# Binding the surface of a plant autophagy-related protein

The binder covers a long stretch of an autophagy-related protein from Pentapetalae, a group of flowering plants. This surface includes an exposed strand, the helices beside it, and loops that mix hydrophobic and charged side chains. The binder is a 91-residue miniprotein with three helices and a loop joining helices 2 and 3.

Target sequence: MGKATAKRFKEEFTLEQRVQESRDMIAKHPDRVPVVAERYKKSDLPDLDKKKFLVPRDMPVGQFIRTLSGRLGVDPGKAMFVFVGNTLPQISSTIESVYNSYKEEDGFLYMCYGTENTFGSL

Starting binder: MSEREKALMEILKELLKQVQERLNSLIKLIAEGKATEEDMKELRRYMSLYQRLQDFYFYMFFNDPGKYKLKTVEEEEEEEEEEEERRRRRR

Here is the predicted structure of the unmutated complex.
């Protein structure tokens, strides 16, 4: 169960702070990439209490989704989707591949999670 | 993995790719305010199909839960602190 009104990572930290943190994370953990996972603003899923992840480079996107869904307590029969910039990444791709394609200037990959109802909220 | 299983895996990966590409096209139309009612019906069908294909793909090919460890920064820091404490106590 997340906080009722969690701040976005970019609202909480300056660009300089975020750049320094991603650099430190990568330097300390070269086999991993820094990922920020946040709830889609209109989703009914809970917010994550801690949103910064050190994700193994070779981890498939699909496994990341499964593991994140388990942390959130989403029933196995319900779909949870993860977005990168309004795009569903291929679940067979590695996190490293997605990171290299979509990392932002601060060195973080931003992922947004939601349910199928995400699209009905337009 | 047998030759038949490899062929099945590649077919499933290609099908997932095509479904994801169509979903991403529909999501773009929604974001642009151009989605029709037929686009919304198609989106619902493809989301359902995607979920079923994803579940099948995970069932068949992602069955080693110990291979990948997903940790927050805070969890990694806690483990490092616990390791340091254990080293100090080992005397």
């Amino acid at each position: 169960m997340g906080k009722a009104t969690a701040k976005r990572f970019k609202e909480e930290f300056t660009l300089e702070q975020r750049v320094q943190e991603s650099r430190d994370m990568i330097a300390k953990h070269p086999d991993r990439v820094p990922v920020v996972a946040e709830r889609y603003k209109k989703s009914d899923l809970p917010d994550l209490d801690k949103k910064k992840f050190l994700v193994p480079r070779d981890m498939p996107v699909g496994q990341f989704i499964r593991t994140l869904s388990g942390r959130l307590g989403v029933d196995p029969g319900k779909a949870m989707f993860v977005f990168v910039g309004n795009t569903l990444p291929q679940i067979s791709s590695t996190i490293e591949s997605v990171y290299n394609s979509y990392k932002e200037e601060d060195g973080f990959l931003y992922m947004c999670y939601g349910t199928e109802n995400t699209f009905g909220s337009l | 993995m047998s030759e038949r299983e490899k062929a099945l895996m590649e077919i499933l990966k290609e099908l997932l790719k095509q479904v994801q590409e169509r979903l991403n096209s529909l999501i773009k139309l929604i974001a642009e305010g151009k989605a029709t009612e037929e686009d919304m019906k198609e989106l619902r069908r493809y989301m359902s199909l995607y979920q079923r294909l994803q579940d099948f793909y995970f069932y068949m090919f992602f069955n080693d839960p110990g291979k990948y460890k997903l940790k927050t920064v805070e969890e990694e820091e806690e483990e490092e602190e616990e390791e340091e404490e254990r080293r100090r106590r080992r005397r």

All structures and binding changes here are computed predictions rather than measurements. Each candidate makes swaps in the baseline, the best binder so far, and is compared with it. Residues marked "target" belong to the target, and all others to the binder.

## The exposed strand and the hydrophobic patch

Problem: A candidate combines L43R, T72D and V73A. Leu43 in helix 2 rests on target Phe119, and loop residue Thr72 on target Lys50 and Phe53. Val73 in helix 3 touches target Met25, Lys52 and Leu54, with a backbone hydrogen bond to that lysine. How does it fare?

Solution: Predicted binding is much weaker, so the baseline stays. Arg43 trades its packing for a hydrogen bond to the backbone of target Glu116. Asp72 loses target Phe53, while Ala73 only grazes its neighbors and loses the backbone bond. A looser hold on the strand probably contributes.

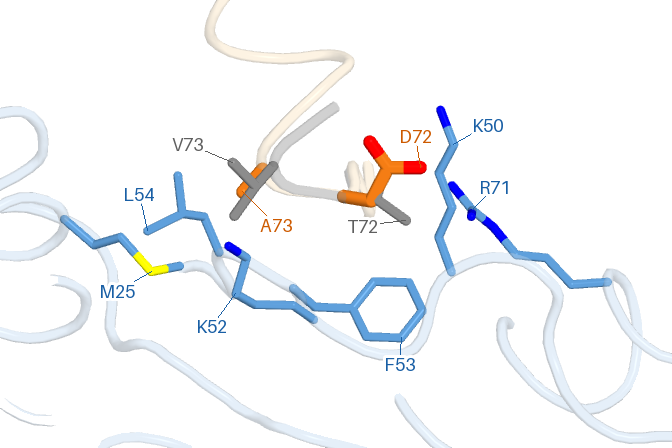
V73A and T72D near target Met25, Lys50, Lys52, Phe53 and Leu54, with old side chains gray, new ones orange and target residues blue. Here and below, any dashes link polar atoms that lie close in one sampled model; the text follows the consensus of the predictions, so the two can differ.

Problem: Tyr50 in helix 2 lies against target Phe81 and Ile91, Val73 holds the strand, and Glu80 in helix 3 forms a salt bridge with target Lys28. What follows from Y50Q, V73E and E80L?

Solution: The modelled interaction gets far weaker, and the swaps are dropped. Gln50 hardly reaches the target, and Leu80 cannot form the salt bridge. Glu73 pairs with target Lys52 but loses the backbone bond and sits near negatively charged target Glu21. The new charge pair apparently cannot offset these losses.

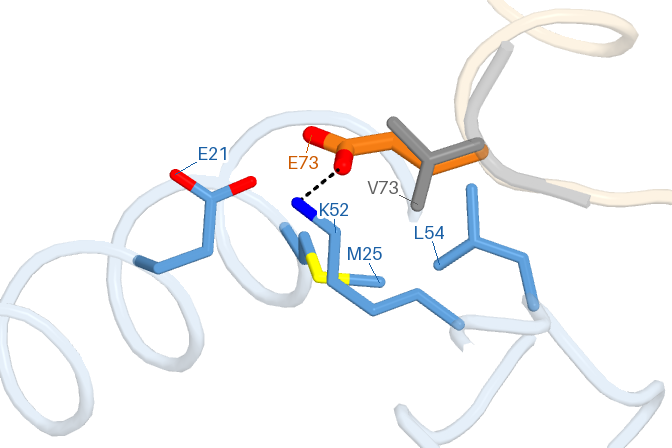
V73E beside target Glu21, Met25, Lys52 and Leu54.

Problem: Leu23 in helix 1 touches target Leu88, Met40 in helix 2 grazes target Phe119, Tyr50 covers target Phe81 and Ile91, and Glu74 in helix 3 meets target Lys50. What do L23V, M40F, Y50K and E74P do?

Solution: This candidate is predicted to bind much more weakly and is set aside. Val23 keeps its contact, Phe40 remains peripheral, and Pro74 has no lasting partner. Lys50, like glutamine, makes little contact, suggesting that this hydrophobic patch prefers a ring. Proline may also disturb helix 3.

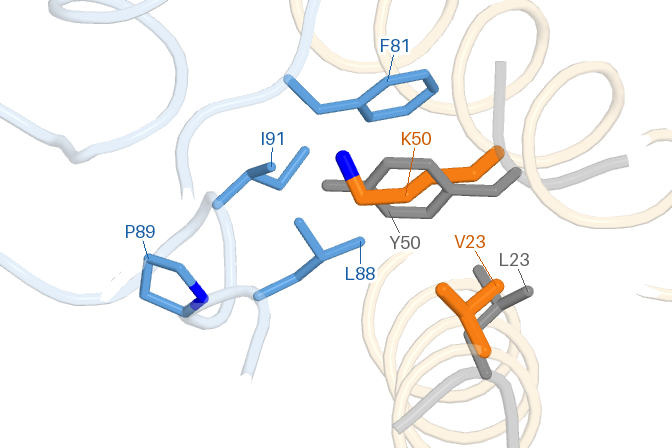
Y50K and L23V near target Phe81, Leu88, Pro89 and Ile91.

## The target loop from Leu88 to Ile91

Problem: Gln20 in helix 1 hydrogen-bonds to the backbone of target Pro89 and touches target Gln90. Tyr57 in helix 2 rests on target Ile91, and Glu80 pairs with target Lys28. How do Q20R, Y57K and E80A affect binding?

Solution: They are expected to reduce affinity sharply, and the baseline holds. Arg20 finds a hydrogen bond to the backbone of target Leu88. However, Lys57 and Tyr50 both lose target Ile91, and Ala80 has no partner. The lost packing and salt bridge are plausible causes.

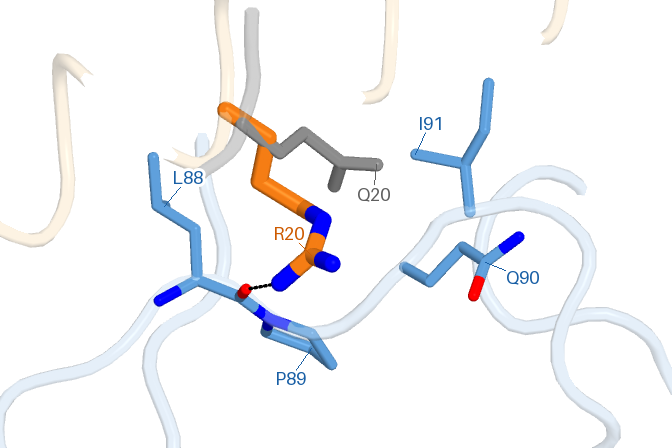
Q20R beside target Leu88, Pro89, Gln90 and Ile91.

Problem: Gln20 bonds to the target's backbone, Thr72 touches target Lys50 and Phe53, and Glu75 in helix 3 forms a salt bridge with target Arg71. What about Q20M, T72S and E75R?

Solution: Predicted binding is weaker, so none is kept. Met20 lies against target Leu88, Gln90 and Ile91 without the hydrogen bond. Ser72 loses target Phe53, and Arg75 makes no stable contact, perhaps because target Arg71 carries the same charge.

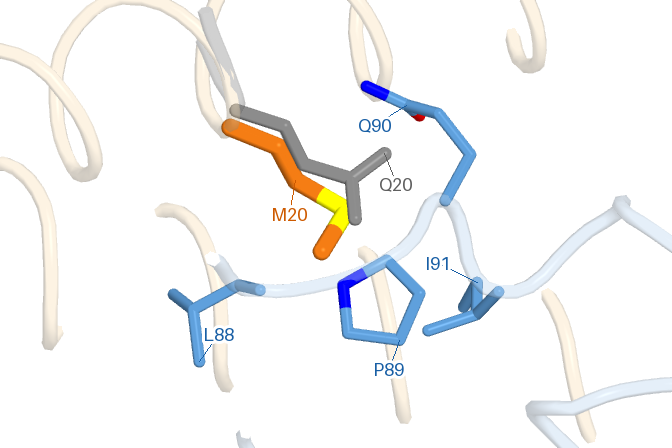
Q20M near target Leu88, Pro89, Gln90 and Ile91.

## Helix 2 and the target's tail

Problem: Leu43 rests on target Phe119. What does L43Y do alone?

Solution: The modelled interaction gets stronger, making this the baseline. Tyr43 keeps target Phe119, adds target Gly120 and hydrogen-bonds to the backbone of target Glu116. Arginine makes that bond too, but without the packing. Tyrosine probably suits the site because its ring and hydroxyl let it do both.

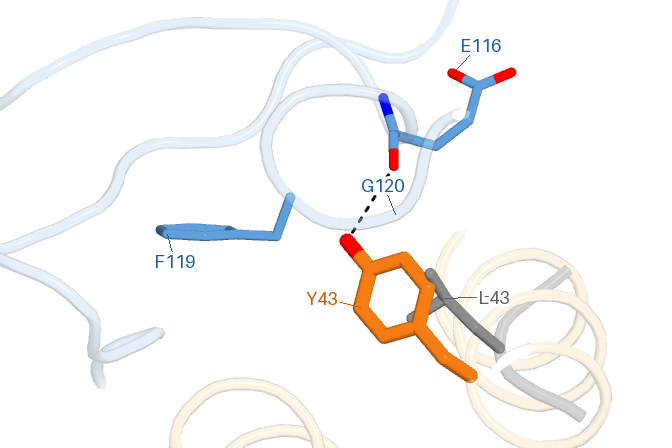
L43Y with target Glu116, Phe119 and Gly120.

Problem: Ser48 in helix 2 has no regular contact with the target. Does S48K matter?

Solution: Predicted binding is essentially unchanged, and serine stays. Lys48 finds no partner either, so its charge seems to have little to act on.

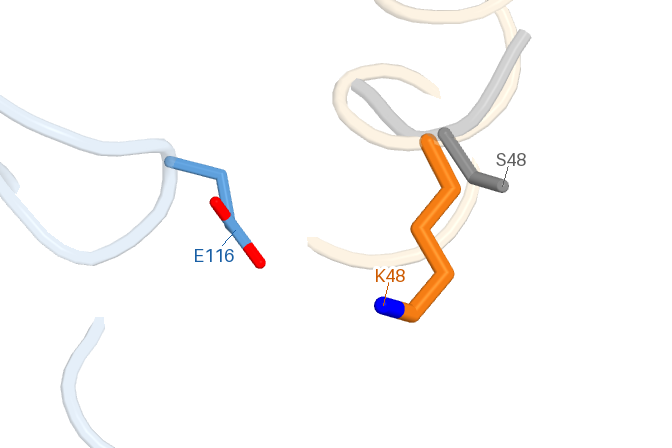
S48K shown with target Glu116.

## Helix 1 and the binder's connecting loop

Problem: Gln20 bonds to the backbone of target Pro89, Leu23 touches target Leu88, and Glu75 pairs with target Arg71. What is the effect of Q20M, L23T and E75L?

Solution: The combination is predicted to impair binding and is discarded. Met20 and Thr23 both contact target Leu88, but the hydrogen bond at 20 and the salt bridge at 75 disappear. So do the backbone bonds from Leu70 to target Arg71 and from Val73 to target Lys52. Hydrophobic contact seems a poor substitute for these polar links.

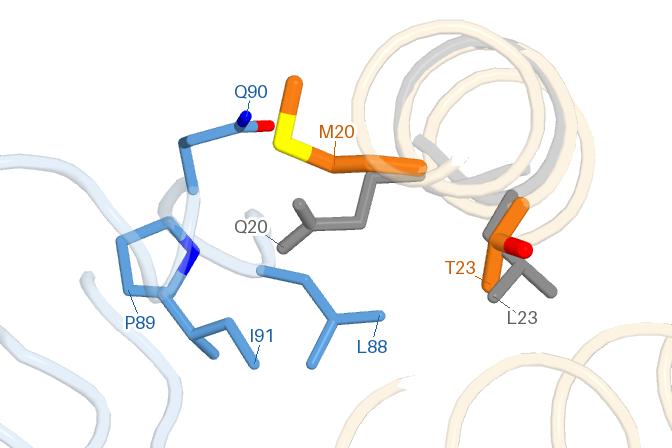
Q20M and L23T beside target Leu88, Pro89, Gln90 and Ile91.

Problem: Gln20 still bonds to target Pro89. In helix 2, Gln54 now bonds to the backbone of target Met80 and touches target Phe81 and Ile91, while Phe62 meets target Pro60 and Gly62. Loop residue Tyr68 covers target Asp58, Met59, Pro60 and Gln63. How do Q20R, Q54S, F62L and Y68W fare?

Solution: This candidate is predicted to bind more tightly and becomes the baseline. Arg20 hydrogen-bonds to target Gln90 and the backbone of target Leu88. Trp68 extends to target Pro56 and bonds to target Asp58. The smaller Ser54 and Leu62 retain target Ile91 and Pro60, respectively. The broader ring and added bonds may explain the gain, but no swap is isolated, and Q20R also appears in a candidate with much weaker predicted binding.

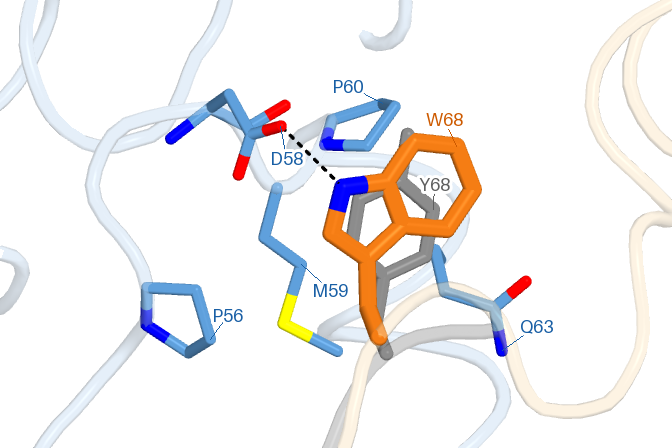
Y68W against target Pro56, Asp58, Met59, Pro60 and Gln63.

Problem: Loop residue Leu70 nestles among target Phe53, Val55, Phe64 and Thr67, and its backbone bonds to target Arg71. What happens with L70F?

Solution: The swap is expected to reduce affinity, so leucine stays. Phe70 keeps those contacts and adds target Met59 and Leu68, so the contacts do not explain the result. The rigid ring may crowd the pocket.

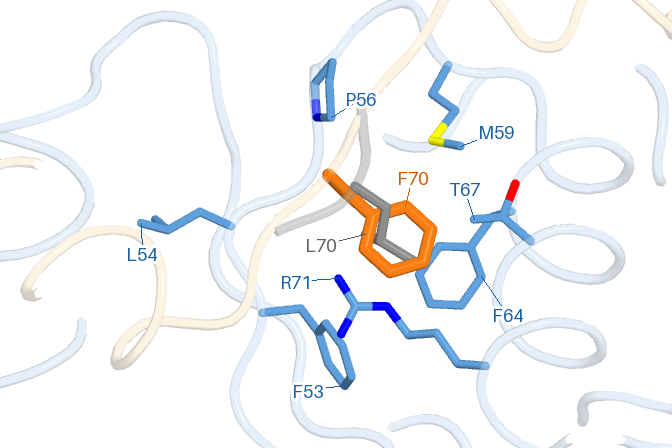
L70F among target Phe53, Leu54, Pro56, Met59, Phe64, Thr67 and Arg71.

Problem: Ile30 in helix 1 grazes target Phe119, and Leu62 touches target Pro60. Loop residue Lys71, near positively charged target Arg32, pairs its backbone with target Leu54. Glu75 pairs with target Arg71. What comes of I30K, L62M, K71L and E75I?

Solution: Predicted binding is far weaker, and the baseline stands. Lys30 stays peripheral, Met62 adds target Gly62 and Ile91, and Ile75 exchanges its salt bridge for packing on target Lys50 and Phe53. Leu71 loses its backbone pairing, and Trp68 and Leu70 lose hydrogen bonds too. The loop appears to slip, which may outweigh the added packing.

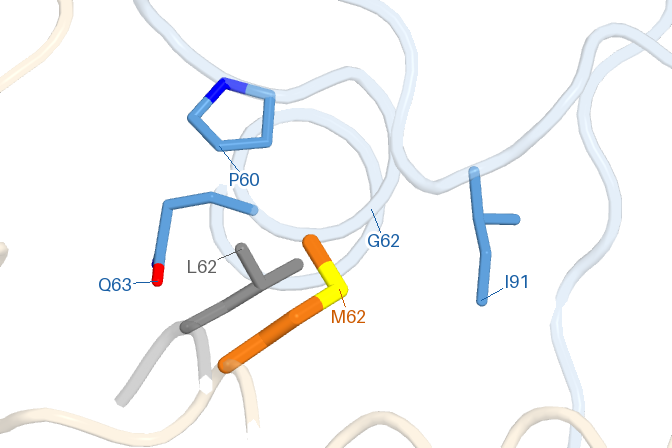
L62M near target Pro60, Gly62, Gln63 and Ile91.

## Around target Arg66 and Arg32

Problem: In helix 2, Gln51 touches target Ala79 and Phe81, Phe58 meets target Gly62, Gln63 and Arg66, and Tyr59 lies against that arginine and hydrogen-bonds to it. What do Q51G, F58I and Y59D do?

Solution: Together they are predicted to improve binding, and all enter the baseline. Asp59 forms a salt bridge with target Arg66, Ile58 spans target Gly62, Arg66 and Ile91, and Gly51 makes little contact. Charge pairing and a well-fitting branched side chain are likely contributors, though their shares are unknown.

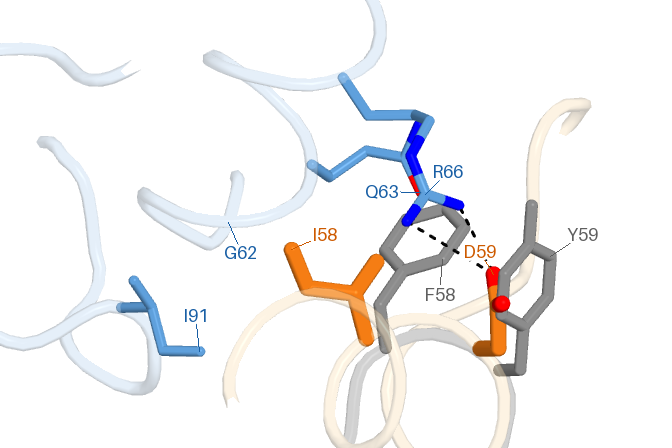
F58I and Y59D with target Gly62, Gln63, Arg66 and Ile91.

Problem: Lys13 in helix 1 skims target Gln90 and Ser92, Lys71 pairs its backbone with target Leu54, and Glu76 in helix 3 touches target His29 and Leu54. How do K13E, K71R and E76F compare?

Solution: The modelled interaction is about as strong as before, so the baseline stays. Glu13 remains marginal, Arg71 keeps the backbone bond, and Phe76 adds target Arg32. These positions seem tolerant, although opposing effects could cancel.

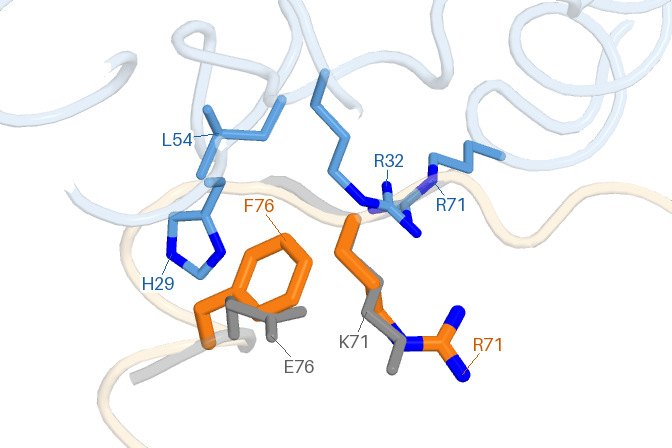
K71R and E76F near target His29, Arg32, Leu54 and Arg71.

Problem: Lys71 holds target Leu54 through its backbone. What does K71Y change?

Solution: Predicted binding hardly moves, and lysine is retained. Tyr71 preserves the bond, as arginine does and the leucine candidate does not. The backbone pairing seems to matter more than the side chain.

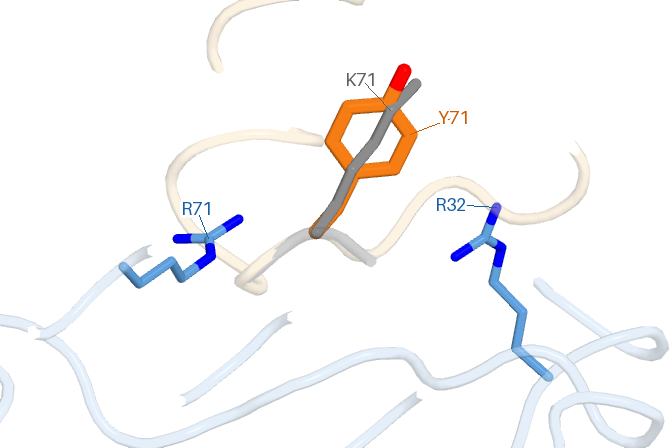
K71Y shown with target Arg32 and Arg71.

Problem: In the current baseline, Ser48 just brushes target Glu116. What does S48K do here?

Solution: No real change in affinity is expected, and serine remains. Lys48 also only brushes target Glu116, forming no salt bridge despite the opposite charges.

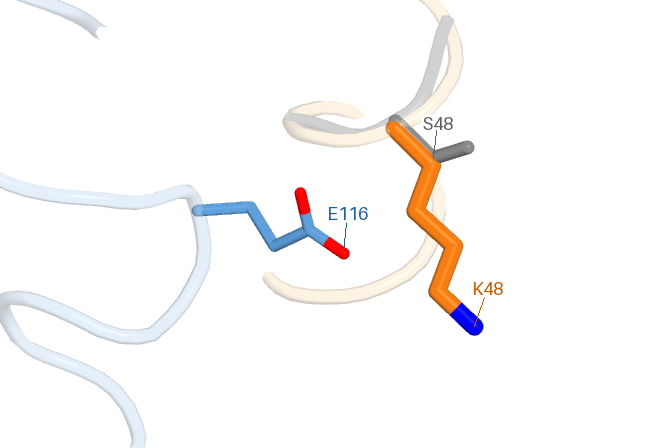
S48K near target Glu116.

Problem: Ile58 touches target Gly62, Arg66 and Ile91, loop residue Lys69 bonds through its backbone to target Arg32, and Glu75 pairs with target Arg71. What follows from I58V, K69A and E75N?

Solution: The modelled interaction gets weaker, and the swaps are not kept. Ala69 retains its bond, but the shorter Val58 misses target Ile91 and neutral Asn75 loses the salt bridge. Leu70 and Val73 also lose their backbone bonds. Any of these losses could contribute.

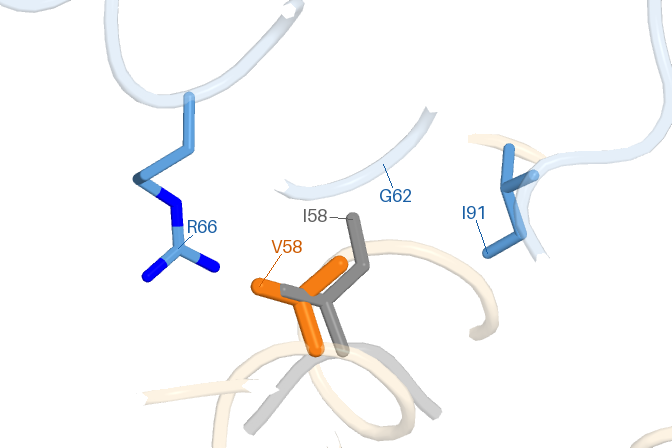
I58V beside target Gly62, Arg66 and Ile91.

## The whole interface

The best design carries Q20R, L43Y, Q51G, Q54S, F58I, Y59D, F62L and Y68W. It is predicted to bind far more tightly than the starting binder, and its interface is modelled with confidence.

Final binder: MSEREKALMEILKELLKQVRERLNSLIKLIAEGKATEEDMKEYRRYMSLYGRLSDFYIDMFLNDPGKWKLKTVEEEEEEEEEEEERRRRRR

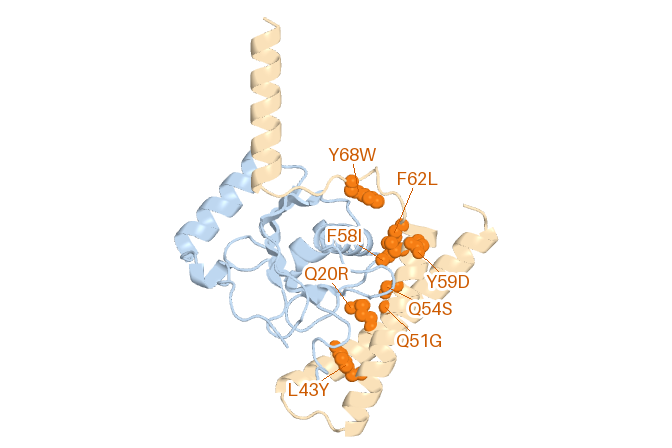
The final complex, with the target pale blue, the binder pale orange and side chains that differ from the start as orange spheres.

## What this target wants

Along the target's strand, the predictions favor backbone pairing at binder positions 71 and 73, with valine at 73, threonine at 72 and leucine in the pocket at 70. Nearby, tryptophan at 68 covers the loop around target Pro60.

Around target Phe81, Leu88 and Ile91, they favor hydrophobic cover from Leu23, Tyr50, Tyr57 and Ile58, with a hydrogen-bond donor such as arginine at 20. At 43, tyrosine supplies both packing and hydrogen bonding, and it is the only swap predicted to improve binding when tested alone.

Acidic side chains suit the target's positive charges: Asp55 and Asp59 for target Arg66, Glu75 for target Arg71, and Glu80 for target Lys28. Position 48 accepts serine or lysine, and 71 accepts lysine, arginine or tyrosine.

The predictions argue against phenylalanine at 70. With less certainty, because these swaps come in groups, they also argue against glutamine or lysine at 50, alanine or glutamate at 73, methionine at 20, and removing the negative charge at 75 or 80.